Client: My target is a BLUF domain-containing protein from Sphingomonas: MRQIIYASTANATSAANLAPEILRGARAINGISGITGLLCATGDRFMQLLEGPEDSVASAMERIAADSRHRDIDVMIDRDIAGRAFGDWSMAYREKGLPAEALAERIAVSLVDASPEIAERFRAFIG

The starting minibinder is: SHKKYSEKLKDALMDDPKLGAEIAKLMDGKTEEEAKEIFKELLKGAEKEDAEEMLKEFKKYGSPSDKRGNQFVEILEEYIKSQ

Folding the sequences together gives this model.
């Protein structure tokens, strides 16, 4: 099983404004393709963890690389793992009116079973 | 235990990450033949309109290199033709 974490820059002033369409399309494909993880969006930045079968993760990275809604993709982790760290596909983004503390709490819930390394990367990402 | 999701398949795959993750885990370690049978079972009883909408989403966001996704699209197309 393969695990990737990447960060990228949205081609919009708010990454969170793009998130609903990204989430809707990703959920259907991820469920069938065997991908779980977390997509986080704050400011003009994305950070995503994906995990699953190698061919599924590779295919998802091809879609991500070709997606015109973001640029400057930085793969931070790409490794083999023994089993999934995430029980579902989760989205954490700053909705209009959502305070920064609420975003941090939502991410902490999604990361309850994640390694300290993974949790630290996402916490640093949201500031 | 896993349940069949055919009546709510569109909603499960598009709007409910827990059900999507359950399907992902169900498919872990499955052979090509086992996966095809599971996909047929997932579609059992689905409305033709829901199946057509799902096919549209997979063609919009799918990747040619996604083996498991392509298996599902094939089964989905066969199901729609049979309705």
């Amino acid at each position: 099983m393969r695990q990737i974490i990447y960060a990228s820059t949205a081609n919009a002033t708010s990454a969170a404004n793009l998130a609903p369409e990204i989430l809707r399309g990703a959920r259907a494909i991820n469920g069938i393709s065997g991908i779980t993880g977390l997509l986080c969006a704050t400011g003009d930045r994305f950070m995503q963890l994906l995990e699953g079968p190698e061919d599924s993760v590779a295919s998802a990275m091809e879609r991500i690389a070709a997606d015109s809604r973001h640029r400057d993709i930085d793969v931070m982790i790409d490794r083999d793992i023994a089993g999934r760290a995430f029980g579902d596909w989760s989205m954490a983004y700053r909705e209009k009116g959502l305070p920064a503390e609420a975003l941090a709490e939502r991410i902490a819930v999604s990361l309850v079973d994640a390694s300290p390394e993974i949790a630290e990367r996402f916490r640093a990402f949201i500031g | 235990s896993h349940k069949k999701y055919s009546e709510k398949l569109k909603d499960a795959l598009m709007d409910d990450p827990k059900l999507g993750a359950e399907i992902a885990k169900l498919m872990d370690g499955k052979t090509e033949e086992e996966a095809k049978e599971i996909f047929k079972e997932l579609l059992k009883g689905a409305e033709k309109e829901d199946a057509e909408e799902m096919l549209k989403e997979f063609k919009k966001y799918g990747s040619p290199s996604d083996k498991r996704g392509n298996q599902f699209v094939e089964i989905l197309e066969e199901y729609i033709k049979s309705q």

Where do they meet?

Consultant: Binder Leu13, Phe39, Phe58 and Phe72 gather around target Ile32, on a helical patch that includes target Ala28 and Ile29. At the edges, binder Asp28 pairs with target Arg84, and binder Asp66 hydrogen-bonds to target Ser33. All structures and outcomes here are predictions from a model, with no binding measured. Each variant is compared with the template, the best design so far.

Client: What do Leu13→Val, Gly62→Asp and Arg68→Lys do in the binder?

Consultant: They rank far worse. Leu13 rests on target Ala28 and Ile32 in the template, while Gly62 and Arg68 only graze the site. The variant has no reliable placement, so I cannot single out a cause.

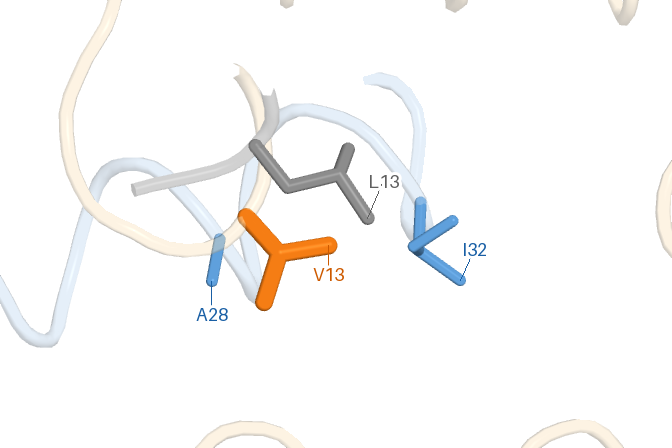
Leu13→Val laid onto the template's pose near target Ala28 and Ile32, with the old side chain gray, the new one orange and target residues blue. Each close-up shows one of several predicted models, with close polar atoms joined by dashes; only those that persist from model to model count as bonds in the text.

Client: And Ala24→Ser with Lys25→Ser?

Consultant: The pair is predicted to be harmful. Binder Ala24, in the third helix, lies against target Gly31 and Gly34, where a hydroxyl may fit poorly. That is tentative, since Lys25 also changes and the new pose is uncertain.

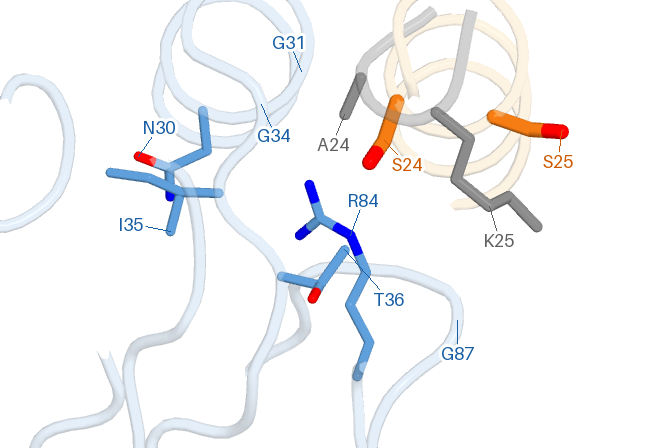
Ala24→Ser and Lys25→Ser with target Gly31, Gly34, Arg84 and Gly87.

Client: How about Lys67→Arg?

Consultant: It ranks about the same. A glancing contact with target Asp55 becomes a salt bridge, but exposed charge pairs often gain little, as they compete with water. The template keeps lysine.

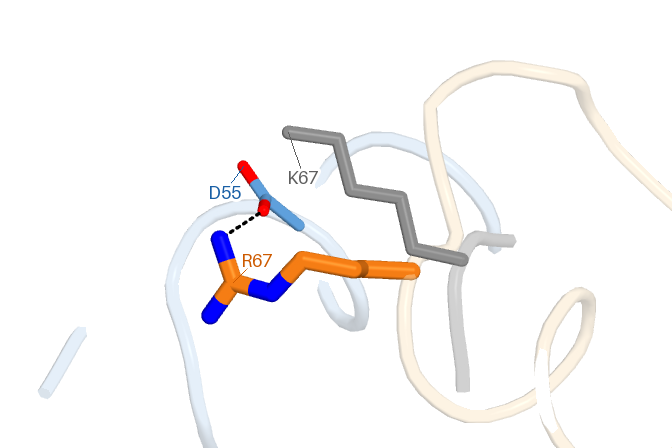
Lys67→Arg beside target Asp55.

Client: What about Asp66→Glu with Arg68→Tyr?

Consultant: This variant is expected to reduce affinity sharply. A longer glutamate might disturb the binder loop's hydrogen bond to target Ser33, or tyrosine might crowd that area. With no dependable pose, both remain guesses.

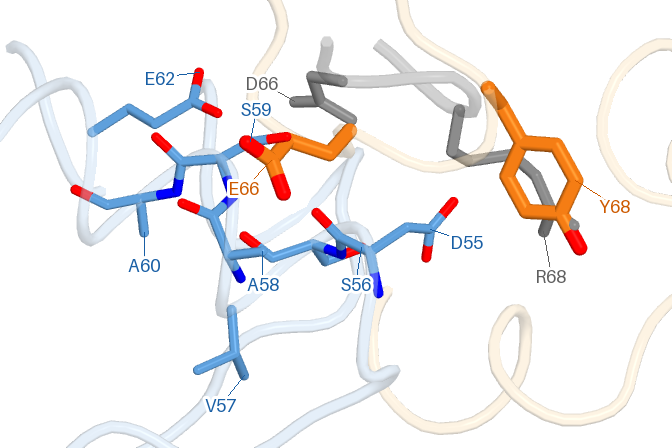
Asp66→Glu and Arg68→Tyr laid onto the template's pose near target Asp55, Ser59 and Glu62.

Client: Ala21→Gly, Ala35→Ile and Glu47→Lys?

Consultant: Together they are predicted to bind much more tightly, and become the template. Binder residue 21 eases off target Asp88, while binder Pro17, Lys25 and Met27 gain contact with target Asp88, Arg84 and Ile32, respectively. Losing a methyl may let the third helix settle. Binder positions 35 and 47 make no lasting target contact but could affect the fold, so credit stays shared.

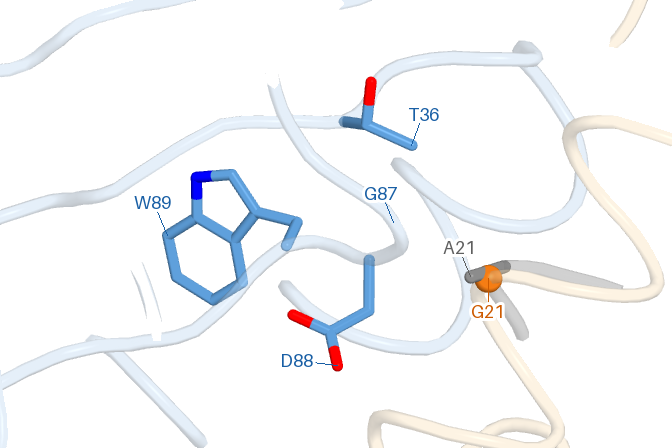
Ala21→Gly near target Gly87, Asp88 and Trp89.

Client: What does Glu57→Leu do?

Consultant: It is expected to enhance affinity and joins the template. The glutamate in the fifth helix only brushes the target, whereas leucine sits against target Gly25 and Ile29. A nonpolar side chain probably covers that surface without the cost of burying a charge. Binder Arg68 also reaches target Pro53.

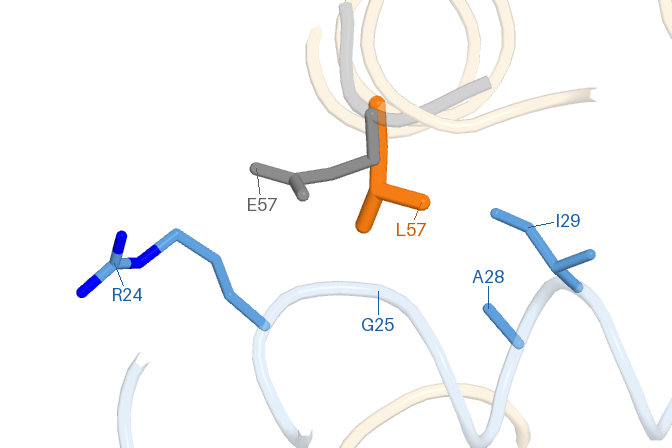
Glu57→Leu with target Arg24, Gly25, Ala28 and Ile29.

Client: And Ala24→Asn with Asp66→Ser?

Consultant: That ranks much lower. Asparagine keeps contact with target Gly34 but loses Gly31, and serine gives up the hydrogen bond to target Ser33. Either loss could matter.

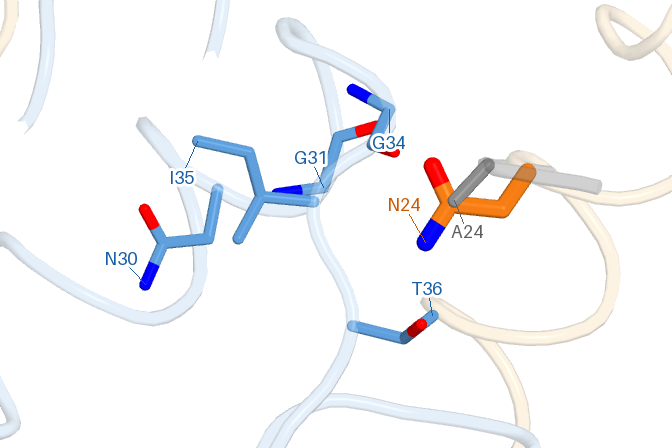
Ala24→Asn near target Gly31 and Gly34.

Client: Leu13→Gln with Met14→Leu?

Consultant: They are predicted to be harmless, but are not adopted. Glutamine loses Leu13's hold on target Ala28 and Ile32, and binder position 14 stays marginal. The contacts don't explain this tolerance, though it suggests Leu13 is dispensable here.

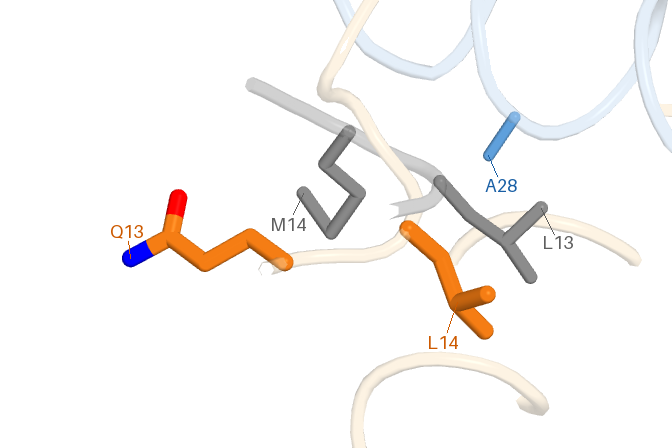
Leu13→Gln and Met14→Leu near target Ala28, with the old binder laid onto the new pose.

Client: What happens with Gly20→Glu and Ala24→Ser?

Consultant: The variant is predicted to bind far more weakly. Glutamate hydrogen-bonds to target Ser90, and serine to the backbone of target Asn30 and Gly31. Yet binder Pro17, Tyr61 and Arg68 lose contacts while others form. The added bulk and polarity may shift the binder, at a cost the new bonds cannot repay.

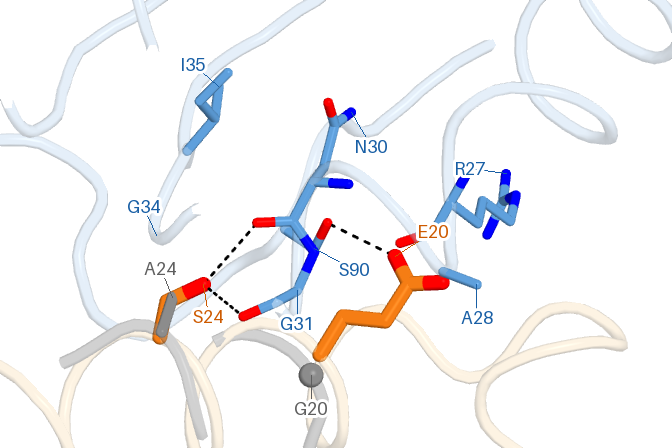
Gly20→Glu and Ala24→Ser with target Arg27, Asn30, Gly31 and Ser90.

Client: And Pro17→Lys with Ala24→Val?

Consultant: The ranking holds level, and the template stands. Lysine keeps contact with target Asp88 but not Arg27. Valine still covers target Gly31 and Gly34 and adds Thr36, suggesting room for a slightly larger nonpolar group.

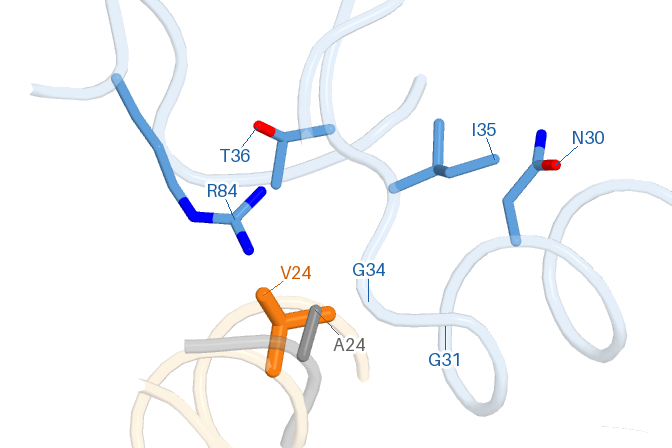
Ala24→Val with target Gly31, Gly34 and Thr36.

Client: How do Phe58→Lys and Arg68→Tyr fare?

Consultant: They rank far worse. Phe58 lies across target Ala28, Ile29 and Ile32, which lysine only skims. Tyrosine preserves Arg68's contacts with target Ser33 and Pro53. I suspect the lost hydrophobic cover, though neither change appears alone.

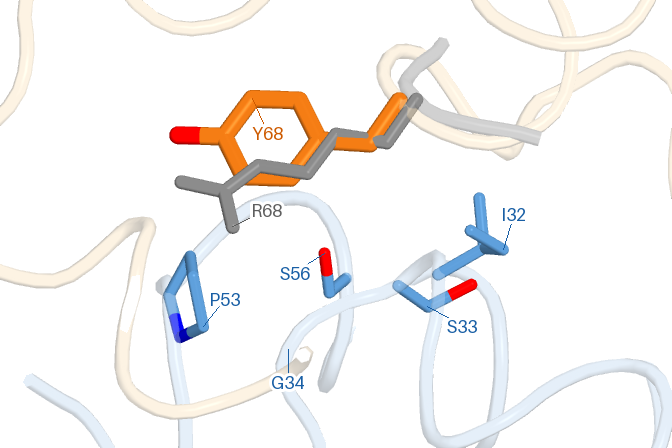
Arg68→Tyr near target Ser33 and Pro53.

Client: Asp15→Asn with Met54→Leu?

Consultant: The pair is predicted to be helpful and is carried forward. Asp15 has no stable target contact in this template, and asparagine just reaches target Arg27. Leucine drops methionine's faint touch on target Ala28. Such small shifts don't account for the gain.

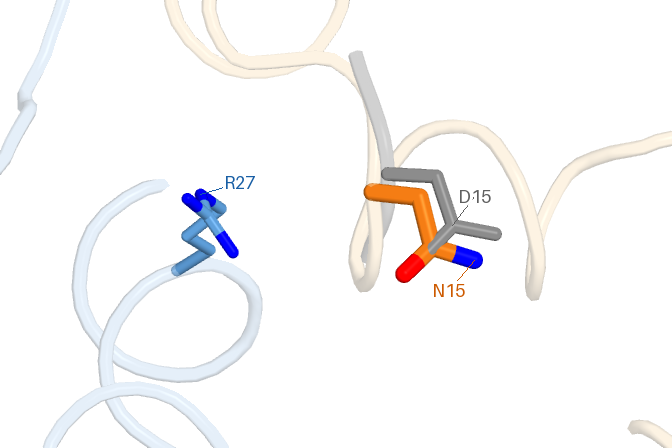
Asp15→Asn beside target Arg27.

Client: What about His2→Tyr?

Consultant: It ranks neither higher nor lower, so histidine stays. Neither side chain engages the target from the binder's first helix.

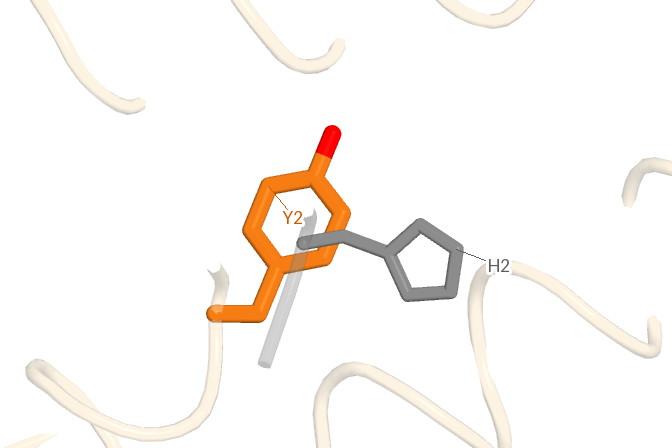
His2→Tyr, with no target residue close enough to draw.

Client: And Gln71→Met?

Consultant: Predicted affinity is essentially unchanged, so the template keeps glutamine. Both residues stay clear of the target, and a backbone hydrogen bond gained between binder Ala24 and target Gly31 brings no evident benefit.

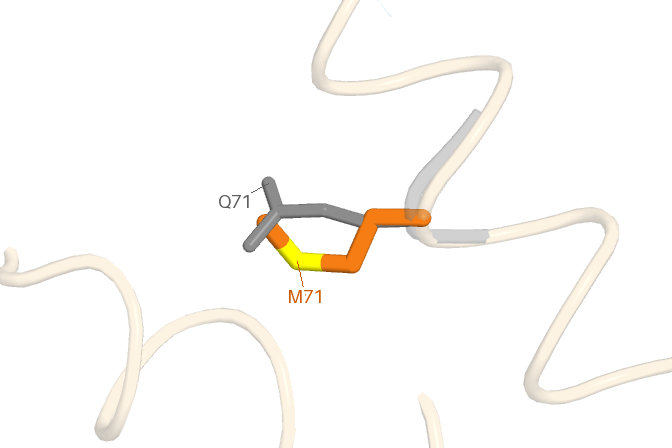
Gln71→Met, with no target residue near enough to show.

Client: Met14→Asp?

Consultant: It ranks about level and is not kept. Methionine's light contacts give way to a backbone hydrogen bond with target Arg27, apparently an even trade.

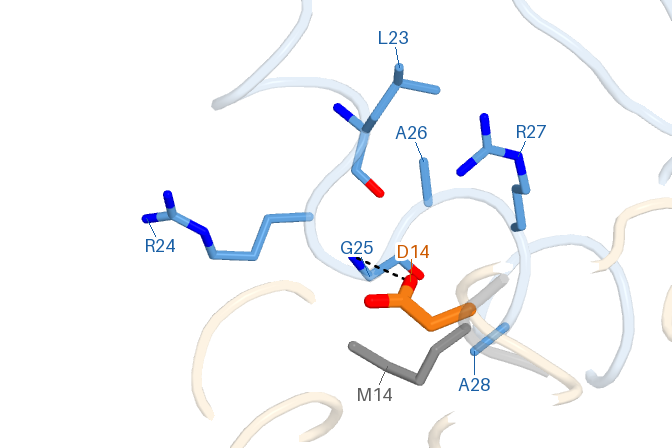
Met14→Asp near target Arg24, Arg27 and Ala28.

Client: And Gly45→Asp with Gln71→Met?

Consultant: They are predicted to be harmless, leaving the template as it is. Neither position holds the target before or after, and since Gln71→Met is neutral alone, the loop aspartate probably is too.

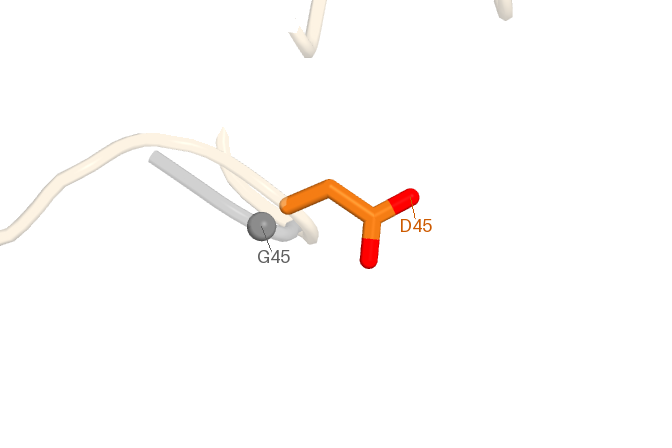
Gly45→Asp, with no target residue within drawing range.

Client: Which design comes out best?

Consultant: The one with Asp15→Asn, Ala21→Gly, Ala35→Ile, Glu47→Lys, Met54→Leu and Glu57→Leu. It ranks far better than the start and has a confidently predicted interface: SHKKYSEKLKDALMNDPKLGGEIAKLMDGKTEEEIKEIFKELLKGAKKEDAEELLKLFKKYGSPSDKRGNQFVEILEEYIKSQ

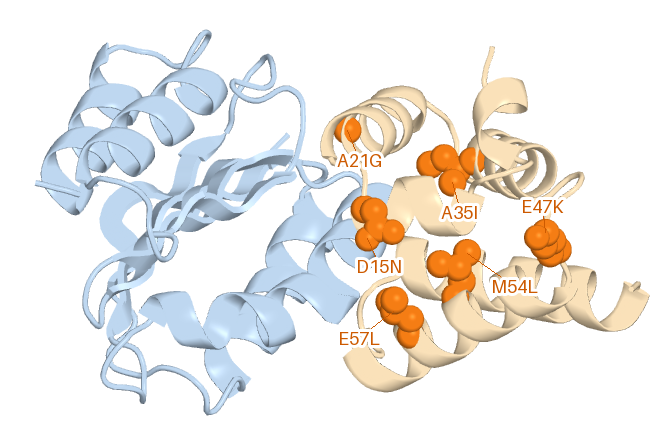
The final complex, with the target pale blue, the binder pale orange and side chains that differ from the start as orange spheres.

Client: So what does this target want from a binder?

Consultant: The predictions favor nonpolar cover over target Gly25, Ala28, Ile29 and Ile32, supplied by binder Leu57 and Phe58, with Met27, Phe39 and Phe72 around target Ile32. Leucine at binder position 57 is the only gain traced to a single change. Binder Leu13 also sits on this patch but seems replaceable.

Along the binder's third helix, they favor glycine at 20 and 21 and alanine or valine at 24. At the rim, the best design has binder Lys25 and Asp28 against target Arg84, and binder Asp66 bonded to target Ser33 and Arg63.

They argue against polar residues at binder position 24, glutamate at 20, lysine at 58, tyrosine at 68 and replacing Asp66, although each warning comes from combined changes. Extra peripheral salt bridges or hydrogen bonds alone bring no predicted gain.